A nanobody against the active-site surface of an archaeal thioredoxin

The target is thioredoxin from Halarchaeum, and the binder is a nanobody of 117 residues. Both are numbered sequentially along the chains shown.

Target, thioredoxin: MAEREPDEIESLRAKRREDLIETAEAPSTPDDPVYVNSQSELEEAVGEYDVVLVDFYADWCGPCRMLEPVLESLATKTDAAVVKVDIEQNQPLATQYGVQGIPNVVVFANGEPVERVVGVRDEDYYANLVSEAGR

Binder, starting nanobody: QVQLVESGGGLVQSGDSLRLSCTASGRTSSISDMGWYRQAPGKRRELVADISKGGVAKYADSVKGRFTISRDNTKDTVYLQMNSLKPEDTAVYYCNALVLTDLVLYWGKGTQVTVSS

Folding the sequences together gives this model.
């Protein structure tokens, strides 16, 4: 009647294994946005981390300034790396990604683009995309 | 989304005039401001002029009195009349449009203006 020990032990082992995997899976990401200035730097950044938010921006872009604190918060609070590309210094790269409007955020999962957000959204919107990309 | 197509650039001599135009297409109903930025080789892109939907214009100090921005909202078109051109005005001129519904700034591919002495 009170012989539930095998099922309980197996459940505890499964949870312990899952916890260890989660700890080992989470590579450290930068707490601040990282700036890149070339195709090779961008490729290195998106390949280095599991989830990367790449923000194409310019200093003269008002909406980009509105997005800036959101991205800084995401860099600190989530497991995503935040990477910034100044389109004035990287015009061929902006063209390669089809950027004709900013801010333009491309979400990378394991080195591959999986989502694109044009314009400004709130922090929870991006946080949800980061969570979905990390699965 | 919004596409912007500039026209009217070219090679002219100091003292000449040019008129640039830029037509927006796509989802243009939410465009609030339209304007012109320029980028000379080795320089940062700078505001030249912009104009609100209501016709309120702003100009960079370097072009005041020589350049005039205007807008035809029925054609979603902005114009830049450039008089008394100087070699310092040589740049790629980019049309820009701010779209409020997406909080996004669009630009065109630019048009080259070259002013020889």
């Amino acid at each position: 009647m009170a012989e539930r020990e095998p099922d309980e032990i197996e459940s505890l082992r499964a949870k312990r294994r899952e916890d260890l995997i989660e700890t080992a899976e989470a590579p450290s990401t930068p707490d601040d946005p990282v700036y890149v200035n070339s195709q090779s730097e961008l490729e290195e950044a998106v390949g280095e981390y599991d989830v990367v938010l790449v923000d194409f921006y310019a200093d003269w872009c008002g909406p980009c300034r509105m997005l800036e604190p959101v991205l800084e918060s995401l860099a600190t609070k989530t497991d995503a790396a935040v990477v910034k590309v100044d389109i004035e210094q990287n015009q061929p790269l902006a063209t390669q990604y089809g950027v004709q409007g900013i801010p333009n955020v491309v979400v990378f999962a394991n080195g591959e683009p999986v989502e694109r957000v044009v314009g400004v959204r709130d922090e929870d919107y991006y946080a949800n995309l980061v969570s979905e990309a990390g699965r | 989304q919004v596409q912007l197509v500039e026209s009217g650039g070219g090679l002219v001599q100091s003292g000449d005039s040019l008129r640039l135009s830029c037509t927006a297409s796509g989802r243009t109903s939410s465009i609030s401001d339209m304007g012109w930025y320029r980028q000379a080789p080795g320089k940062r892109r700078e505001l030249v002029a912009d104009i609100s939907k209501g016709g309120v214009a702003k100009y960079a100090d370097s072009v005041k009195g020589r350049f005039t921005i205007s807008r035809d909202n029925t054609k979603d078109t902005v114009y830049l009349q450039m008089n008394s051109l100087k070699p310092e005005d040589t740049a790629v001129y980019y049309c820009n449009a701010l779209v409020l519904t997406d909080l996004v700034l669009y630009w065109g591919k630019g048009t080259q203006v070259t002013v020889s002495s």

Thioredoxin is a small redox protein whose Trp-Cys-Gly-Pro-Cys motif carries the reactive cysteines. The nanobody is modelled over that motif, here Trp60 to Cys64, and over neighbouring stretches around Glu88, Val99 to Pro103 and Val118 to Arg121. Much of this surface is nonpolar, with charge at its edges from the target's Asp59, Glu88 and Arg121. Every structure here is a model and every binding effect a prediction computed from such models; nothing has been measured.

In the starting design, CDR3 supplies most of the contact. The binder's Leu98 sits against the target's Pro63, Leu103 against Met66 and Val120, Val104 against Gly101, Ile102 and Val118, Leu105 against Trp60 and Cys61, and Tyr106 against Gly101. The backbones of the binder's Asp102 and Leu105 hydrogen-bond to those of the target's Val120 and Ile102. From the framework, the binder's Trp107 covers a broad patch from Ile87 to Ile102 and also touches Trp60, Tyr37 leans on Trp60, Gln39 hydrogen-bonds to Gln91, and Arg44 and Arg45 form salt bridges with Asp59 and Glu88. This design is the first baseline.

1. The first variant carries L98W, in CDR3. It scores far below the baseline, which stays as it is. Before the change, the binder's Leu98 rests on the target's Pro63. With Trp98 the model no longer places the binder confidently, so no new contacts can be read. One possible reason is size: the double ring of Trp may be too bulky for the space beside Pro63.

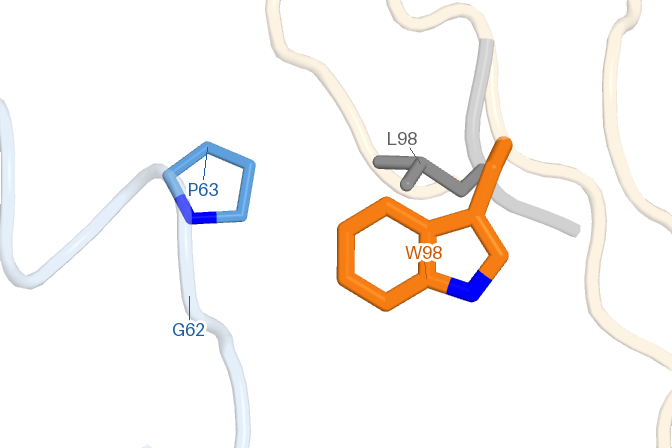
Close-up of L98W near the target's Gly62 and Pro63, with the old side chain in gray, the new one in orange and the target's residues in blue. These views use one predicted model apiece and draw its polar contacts as dashes; the text counts only contacts that most of the models share.

2. The next variant combines N96F and V104I, both in CDR3. It is predicted to bind much more weakly, and neither mutation is kept. The binder's Asn96 makes only slight contact with the target's Trp60, while Val104 lies against Gly101, Ile102 and Val118. Again the model gives no placement firm enough to show what the new side chains do. Both mutations add nonpolar bulk, which may be hard to fit, but the pair cannot be separated.

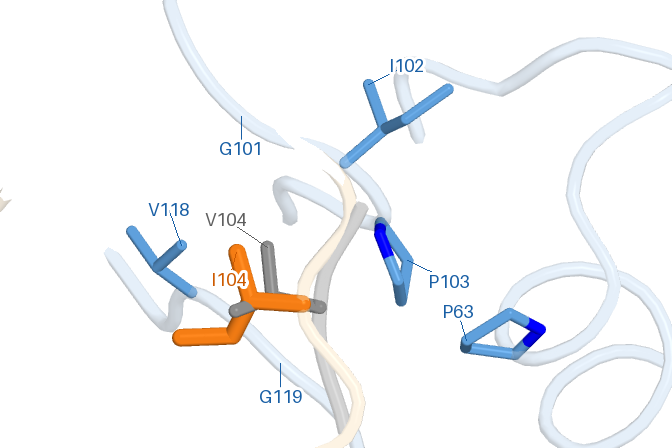
Close-up of V104I, with the target's Pro63, Gly101, Ile102, Pro103, Val118 and Gly119.

3. L105Y and Y106L come together in this variant, exchanging the two neighbouring side chains of CDR3. The predicted effect is positive, and both mutations enter the baseline. The binder's Tyr105 keeps Leu105's contacts with the target's Trp60 and Cys61, adds Pro63, and retains the backbone hydrogen bond with Ile102. Leu106 touches Gln100 and Gly101 only lightly, where Tyr106 had lain against Gly101. The framework gives something up: Tyr37 and Arg45 no longer rest on Trp60, and Arg44 loses its salt bridge with Asp59. An aromatic ring probably suits the Trp60 and Pro63 surface, though the gain belongs to the pair.

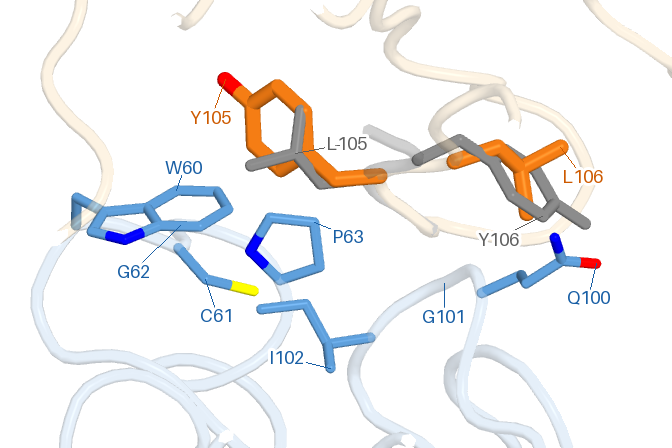
Close-up of L105Y and Y106L, with the target's Trp60, Cys61, Gly62, Pro63, Gln100, Gly101 and Ile102.

4. Y105R replaces the newly placed tyrosine with arginine. The variant is predicted to bind far more weakly, so Tyr105 stays. In the baseline that tyrosine spans the target's Trp60, Cys61 and Pro63. With arginine there is no reliable placement from which to read contacts. A plausible reason is that a positive charge is a poor substitute for an aromatic ring on this largely nonpolar patch.

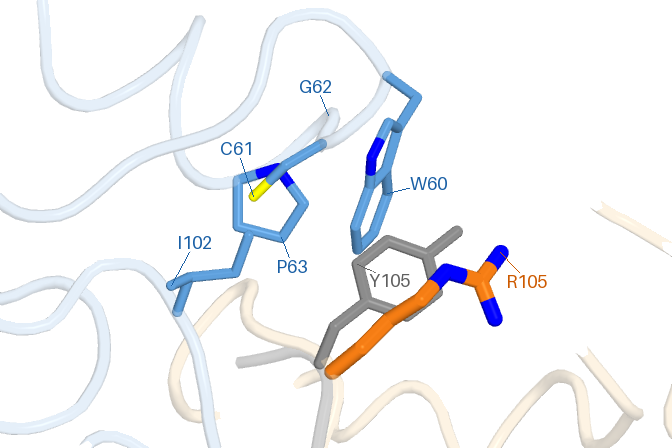
Close-up of Y105R, laid onto the earlier design's pose, with the target's Trp60, Cys61, Gly62, Pro63 and Ile102.

5. This variant pairs S30G, in CDR1, with L98Y, in CDR3. It scores above the baseline, and both mutations are carried forward. Residue 30 of the binder has no steady contact with the target before or after. Tyr98 lies on the target's Pro63, as Leu98 did, while the binder's Val104 loses its contact with Gly101. The ring of Tyr98 may offer Pro63 a better surface than leucine does, but S30G was not tested apart from it, so the credit remains shared.

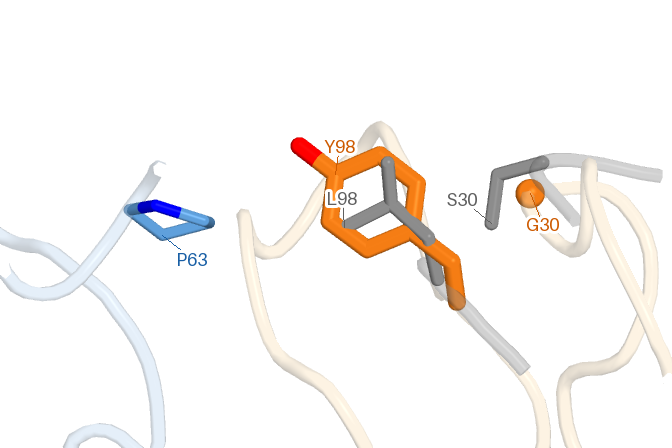
Close-up of L98Y and S30G, with the target's Pro63.

6. V104A trims a CDR3 side chain. The variant is predicted to bind more tightly than the baseline, and Ala104 is kept. Val104 had been resting on the target's Ile102, Val118 and Gly119. Ala104 makes only light contact with those three and with Pro63 and Pro103. Less contact alongside a better score means that the contacts alone do not explain the gain; relief of crowding by the smaller side chain is one possibility.

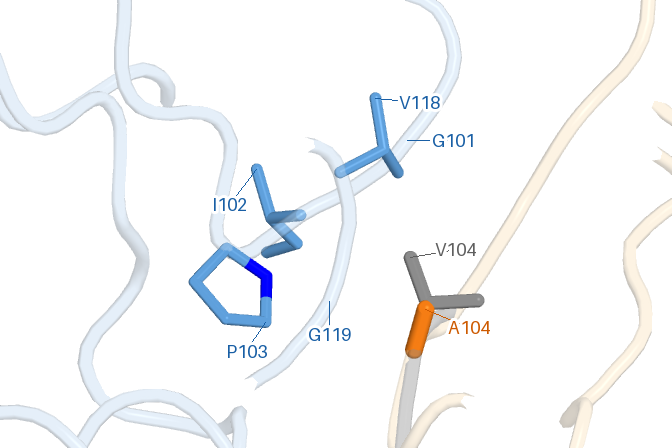
Close-up of V104A, with the target's Gly101, Ile102, Pro103, Val118 and Gly119.

7. L100E and D102E put two glutamates into CDR3. The variant scores level with the baseline, which is left unchanged. Residue 100 of the binder has no steady contact with the target as either leucine or glutamate. At 102, the backbone hydrogen bond with the target's Val120 survives, and Glu102 adds a salt bridge with Arg121. The opposite charges account for the new contact, yet it brings no net predicted benefit. Since the mutations were made together, a small gain from one could be hidden by a cost from the other.

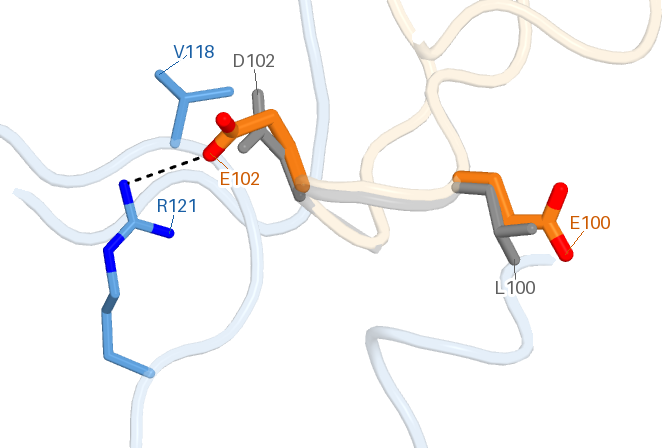
Close-up of D102E and L100E, with the target's Val118 and Arg121.

8. Y98H exchanges one ring for another in CDR3. The mutation is predicted to weaken binding, and Tyr98 remains in the baseline. The binder's tyrosine lies firmly against the target's Pro63, whereas His98 only grazes it. Histidine is smaller and more polar, which probably makes it a weaker partner for the nonpolar proline.

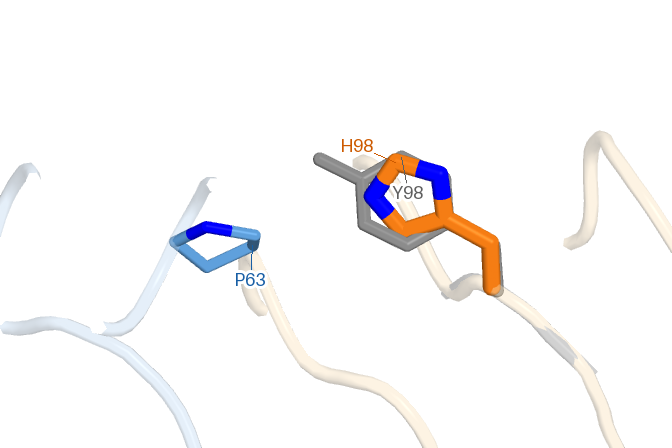
Close-up of Y98H, with the target's Pro63.

9. L103Y and Y105S alter two CDR3 contact positions at once. The predicted effect is strongly negative, and the baseline stands. The binder's Tyr103 keeps Leu103's contacts with the target's Met66 and Val120 but loses Pro63. Ser105 keeps the backbone hydrogen bond with Ile102 but loses Trp60, Cys61 and Pro63. The whole pose shifts, and a hydrogen bond from the backbone of the binder's Trp107 to Gln100 disappears. The small, polar serine probably cannot replace the tyrosine's broad contact, although the share due to L103Y is unknown.

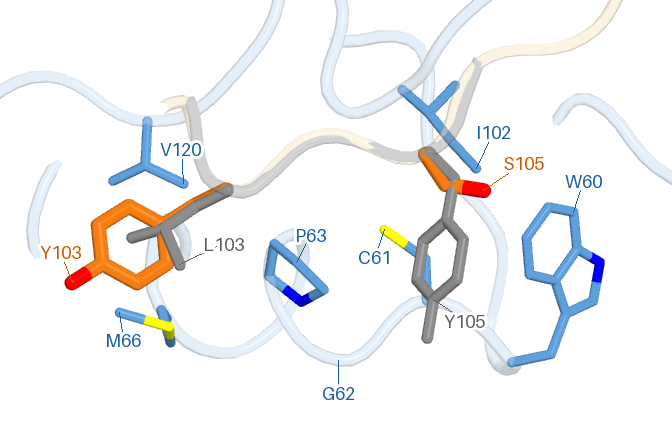
Close-up of Y105S and L103Y, with the target's Trp60, Cys61, Gly62, Pro63, Met66, Ile102 and Val120.

10. L103W changes that CDR3 leucine alone. This variant scores far below the baseline, so Leu103 stays. Here the contacts offer no explanation: Trp103 still lies against the target's Pro63, Met66 and Val120, exactly the residues Leu103 meets. The larger side chain may fit at some cost that a list of neighbours does not show.

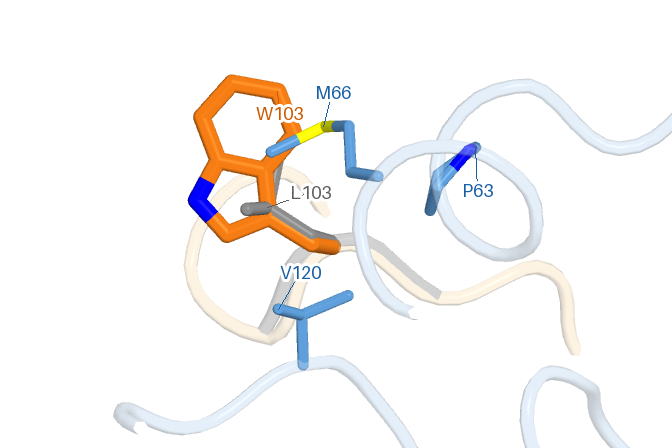
Close-up of L103W, with the target's Pro63, Met66 and Val120.

11. Y98F and Y105S are combined in this variant. It is predicted to bind much more weakly, and neither mutation is adopted. The binder's Phe98 still rests on the target's Pro63. Ser105 again keeps only the backbone hydrogen bond with Ile102, losing Trp60, Cys61 and Pro63. Arg45 gains a backbone hydrogen bond to Glu88 and Trp107 regains contact with Trp60, while the Trp107 backbone hydrogen bond to Gln100 is lost. The missing tyrosine ring at 105 is the likelier cause, since Phe98 keeps its contact, but this variant does not separate the two.

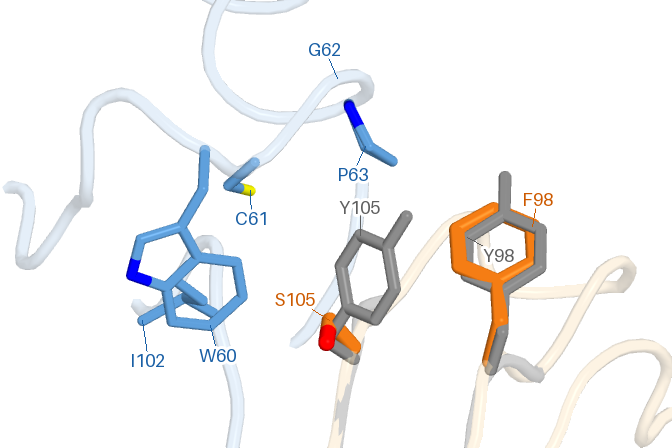
Close-up of Y105S and Y98F, with the target's Trp60, Cys61, Gly62, Pro63 and Ile102.

12. Y98F returns, now with D102F, also in CDR3. The predicted effect is neutral, and the baseline does not change. Phe98 holds its place on the target's Pro63, which suggests that the ring matters more there than the tyrosine's hydroxyl. Phe102 keeps the backbone hydrogen bond with Val120 and adds contact with Val118, without a net gain. The result makes Y98F a less likely culprit in the previous variant, though offsetting effects are possible.

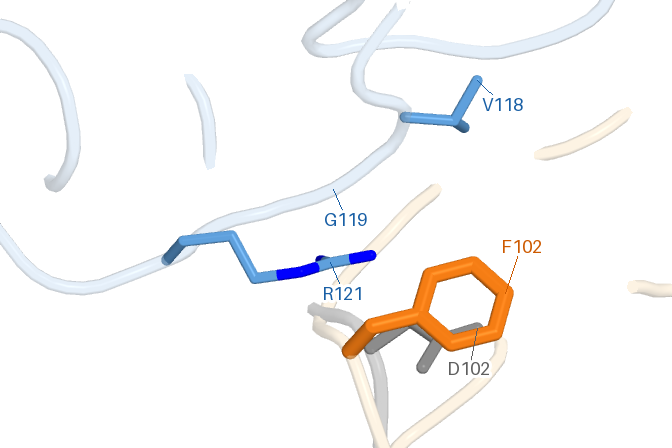
Close-up of D102F, with the target's Val118, Gly119 and Arg121.

13. Y105A removes the tyrosine's ring with no other mutation. The variant scores far below the baseline, and Tyr105 is retained. The baseline contacts at stake are those with the target's Trp60, Cys61 and Pro63, plus the backbone hydrogen bond with Ile102. The model for Ala105 is too uncertain to show which survive. Alanine is nonpolar but small, so lack of charge is evidently not enough; the side chain probably also needs reach.

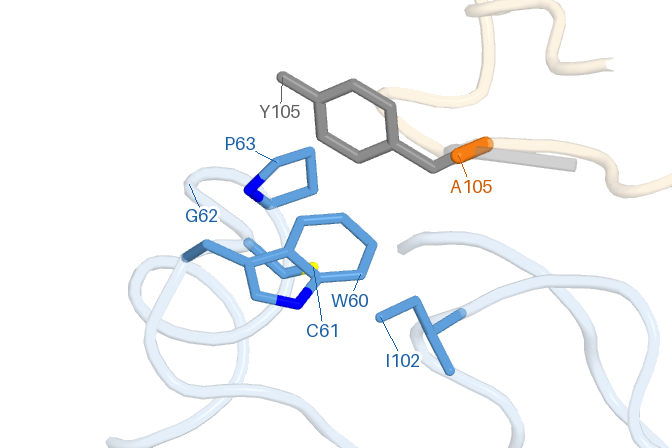
Close-up of Y105A, laid onto the earlier design's pose, with the target's Trp60, Cys61, Gly62, Pro63 and Ile102.

14. L103M is paired here with Y105S. Binding is predicted to be far weaker, and the baseline holds. Met103 preserves all of Leu103's contacts, with the target's Pro63, Met66 and Val120. Ser105 once more loses Trp60, Cys61 and Pro63 while keeping the backbone hydrogen bond with Ile102. Arg44 gains contact with Glu88, and the Trp107 backbone hydrogen bond to Gln100 is lost. The loss of the aromatic side chain at 105 is the likeliest reason, but L103M is not cleared by this test.

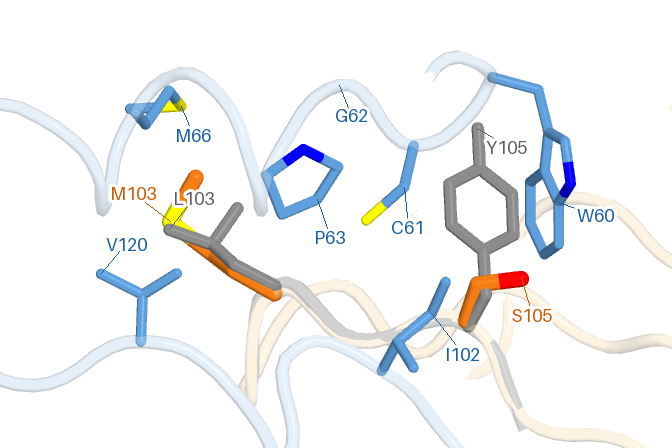
Close-up of L103M and Y105S, with the target's Trp60, Cys61, Gly62, Pro63, Met66, Ile102 and Val120.

15. L106F restores an aromatic residue to the end of CDR3. The variant scores about the same as the baseline, so Leu106 is kept. Leu106 makes slight contact with the target's Gln100, Gly101 and Val118; Phe106 lies more fully on Gly101 and Val118. The Trp107 backbone hydrogen bond to Gln100 goes missing, which may offset the added contact.

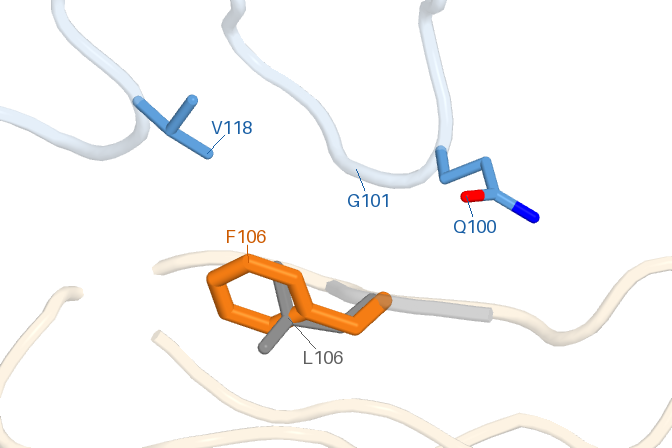
Close-up of L106F, with the target's Gln100, Gly101 and Val118.

The overall best is therefore the baseline set by V104A, which carries S30G, L98Y, V104A, L105Y and Y106L. It is predicted to bind far more tightly than the starting nanobody, and its modelled interface is confident.

Final nanobody: QVQLVESGGGLVQSGDSLRLSCTASGRTSGISDMGWYRQAPGKRRELVADISKGGVAKYADSVKGRFTISRDNTKDTVYLQMNSLKPEDTAVYYCNAYVLTDLAYLWGKGTQVTVSS

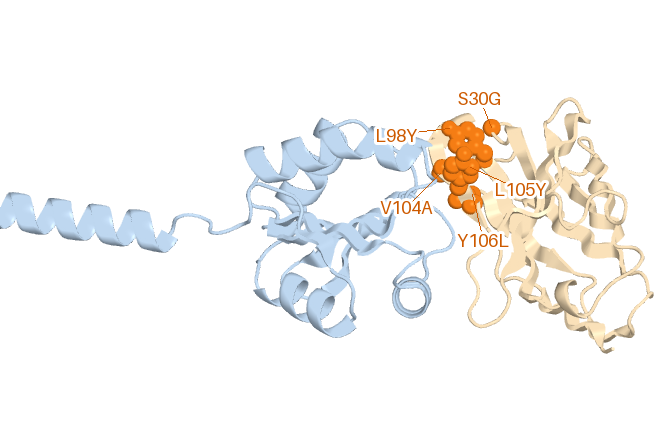
The whole final complex, with the target in pale blue, the binder in pale orange and the side chains that differ from the start as orange spheres.

What this target wants, as far as the predictions show, is a CDR3 that lays nonpolar and aromatic side chains over the active-site motif. The clearest position is 105. Tyrosine there covers the target's Trp60, Cys61 and Pro63; arginine and alanine each score far worse alone, and serine does so in every combination tried. The backbone hydrogen bond with Ile102 persists with serine, so that bond does not appear to be sufficient.

Position 98 favors a single aromatic ring against Pro63. Tyrosine is the choice in the best design, phenylalanine appears tolerated, and histidine is weaker. Tryptophan did badly, though only in the original background. Position 103 favors leucine, facing Pro63, Met66 and Val120. Tryptophan is strongly disfavored even with the same neighbours; tyrosine and methionine were tried only beside Y105S, so their own effects remain open.

Position 104 favors a small residue. Alanine improves on valine, and the poor result with isoleucine fits that trend but came with N96F. Positions 102 and 106 look more forgiving: new contacts there, including a salt bridge with Arg121, brought no clear gain. Framework contacts complete the modelled interface, with the binder's Trp107 spanning Ile87 to Ile102, Arg45 paired with Glu88 and Gln39 bonded to Gln91; none of these three was mutated, so their importance is untested.

The predictions favor keeping the tyrosine at 105, a single ring at 98, leucine at 103 and a small side chain at 104. They advise against charge or lost bulk at 105 and against tryptophan at 98 or 103. They also caution against judging a mutation by its contacts alone, because V104A improved the score with lighter contact and L103W lowered it with the same neighbours.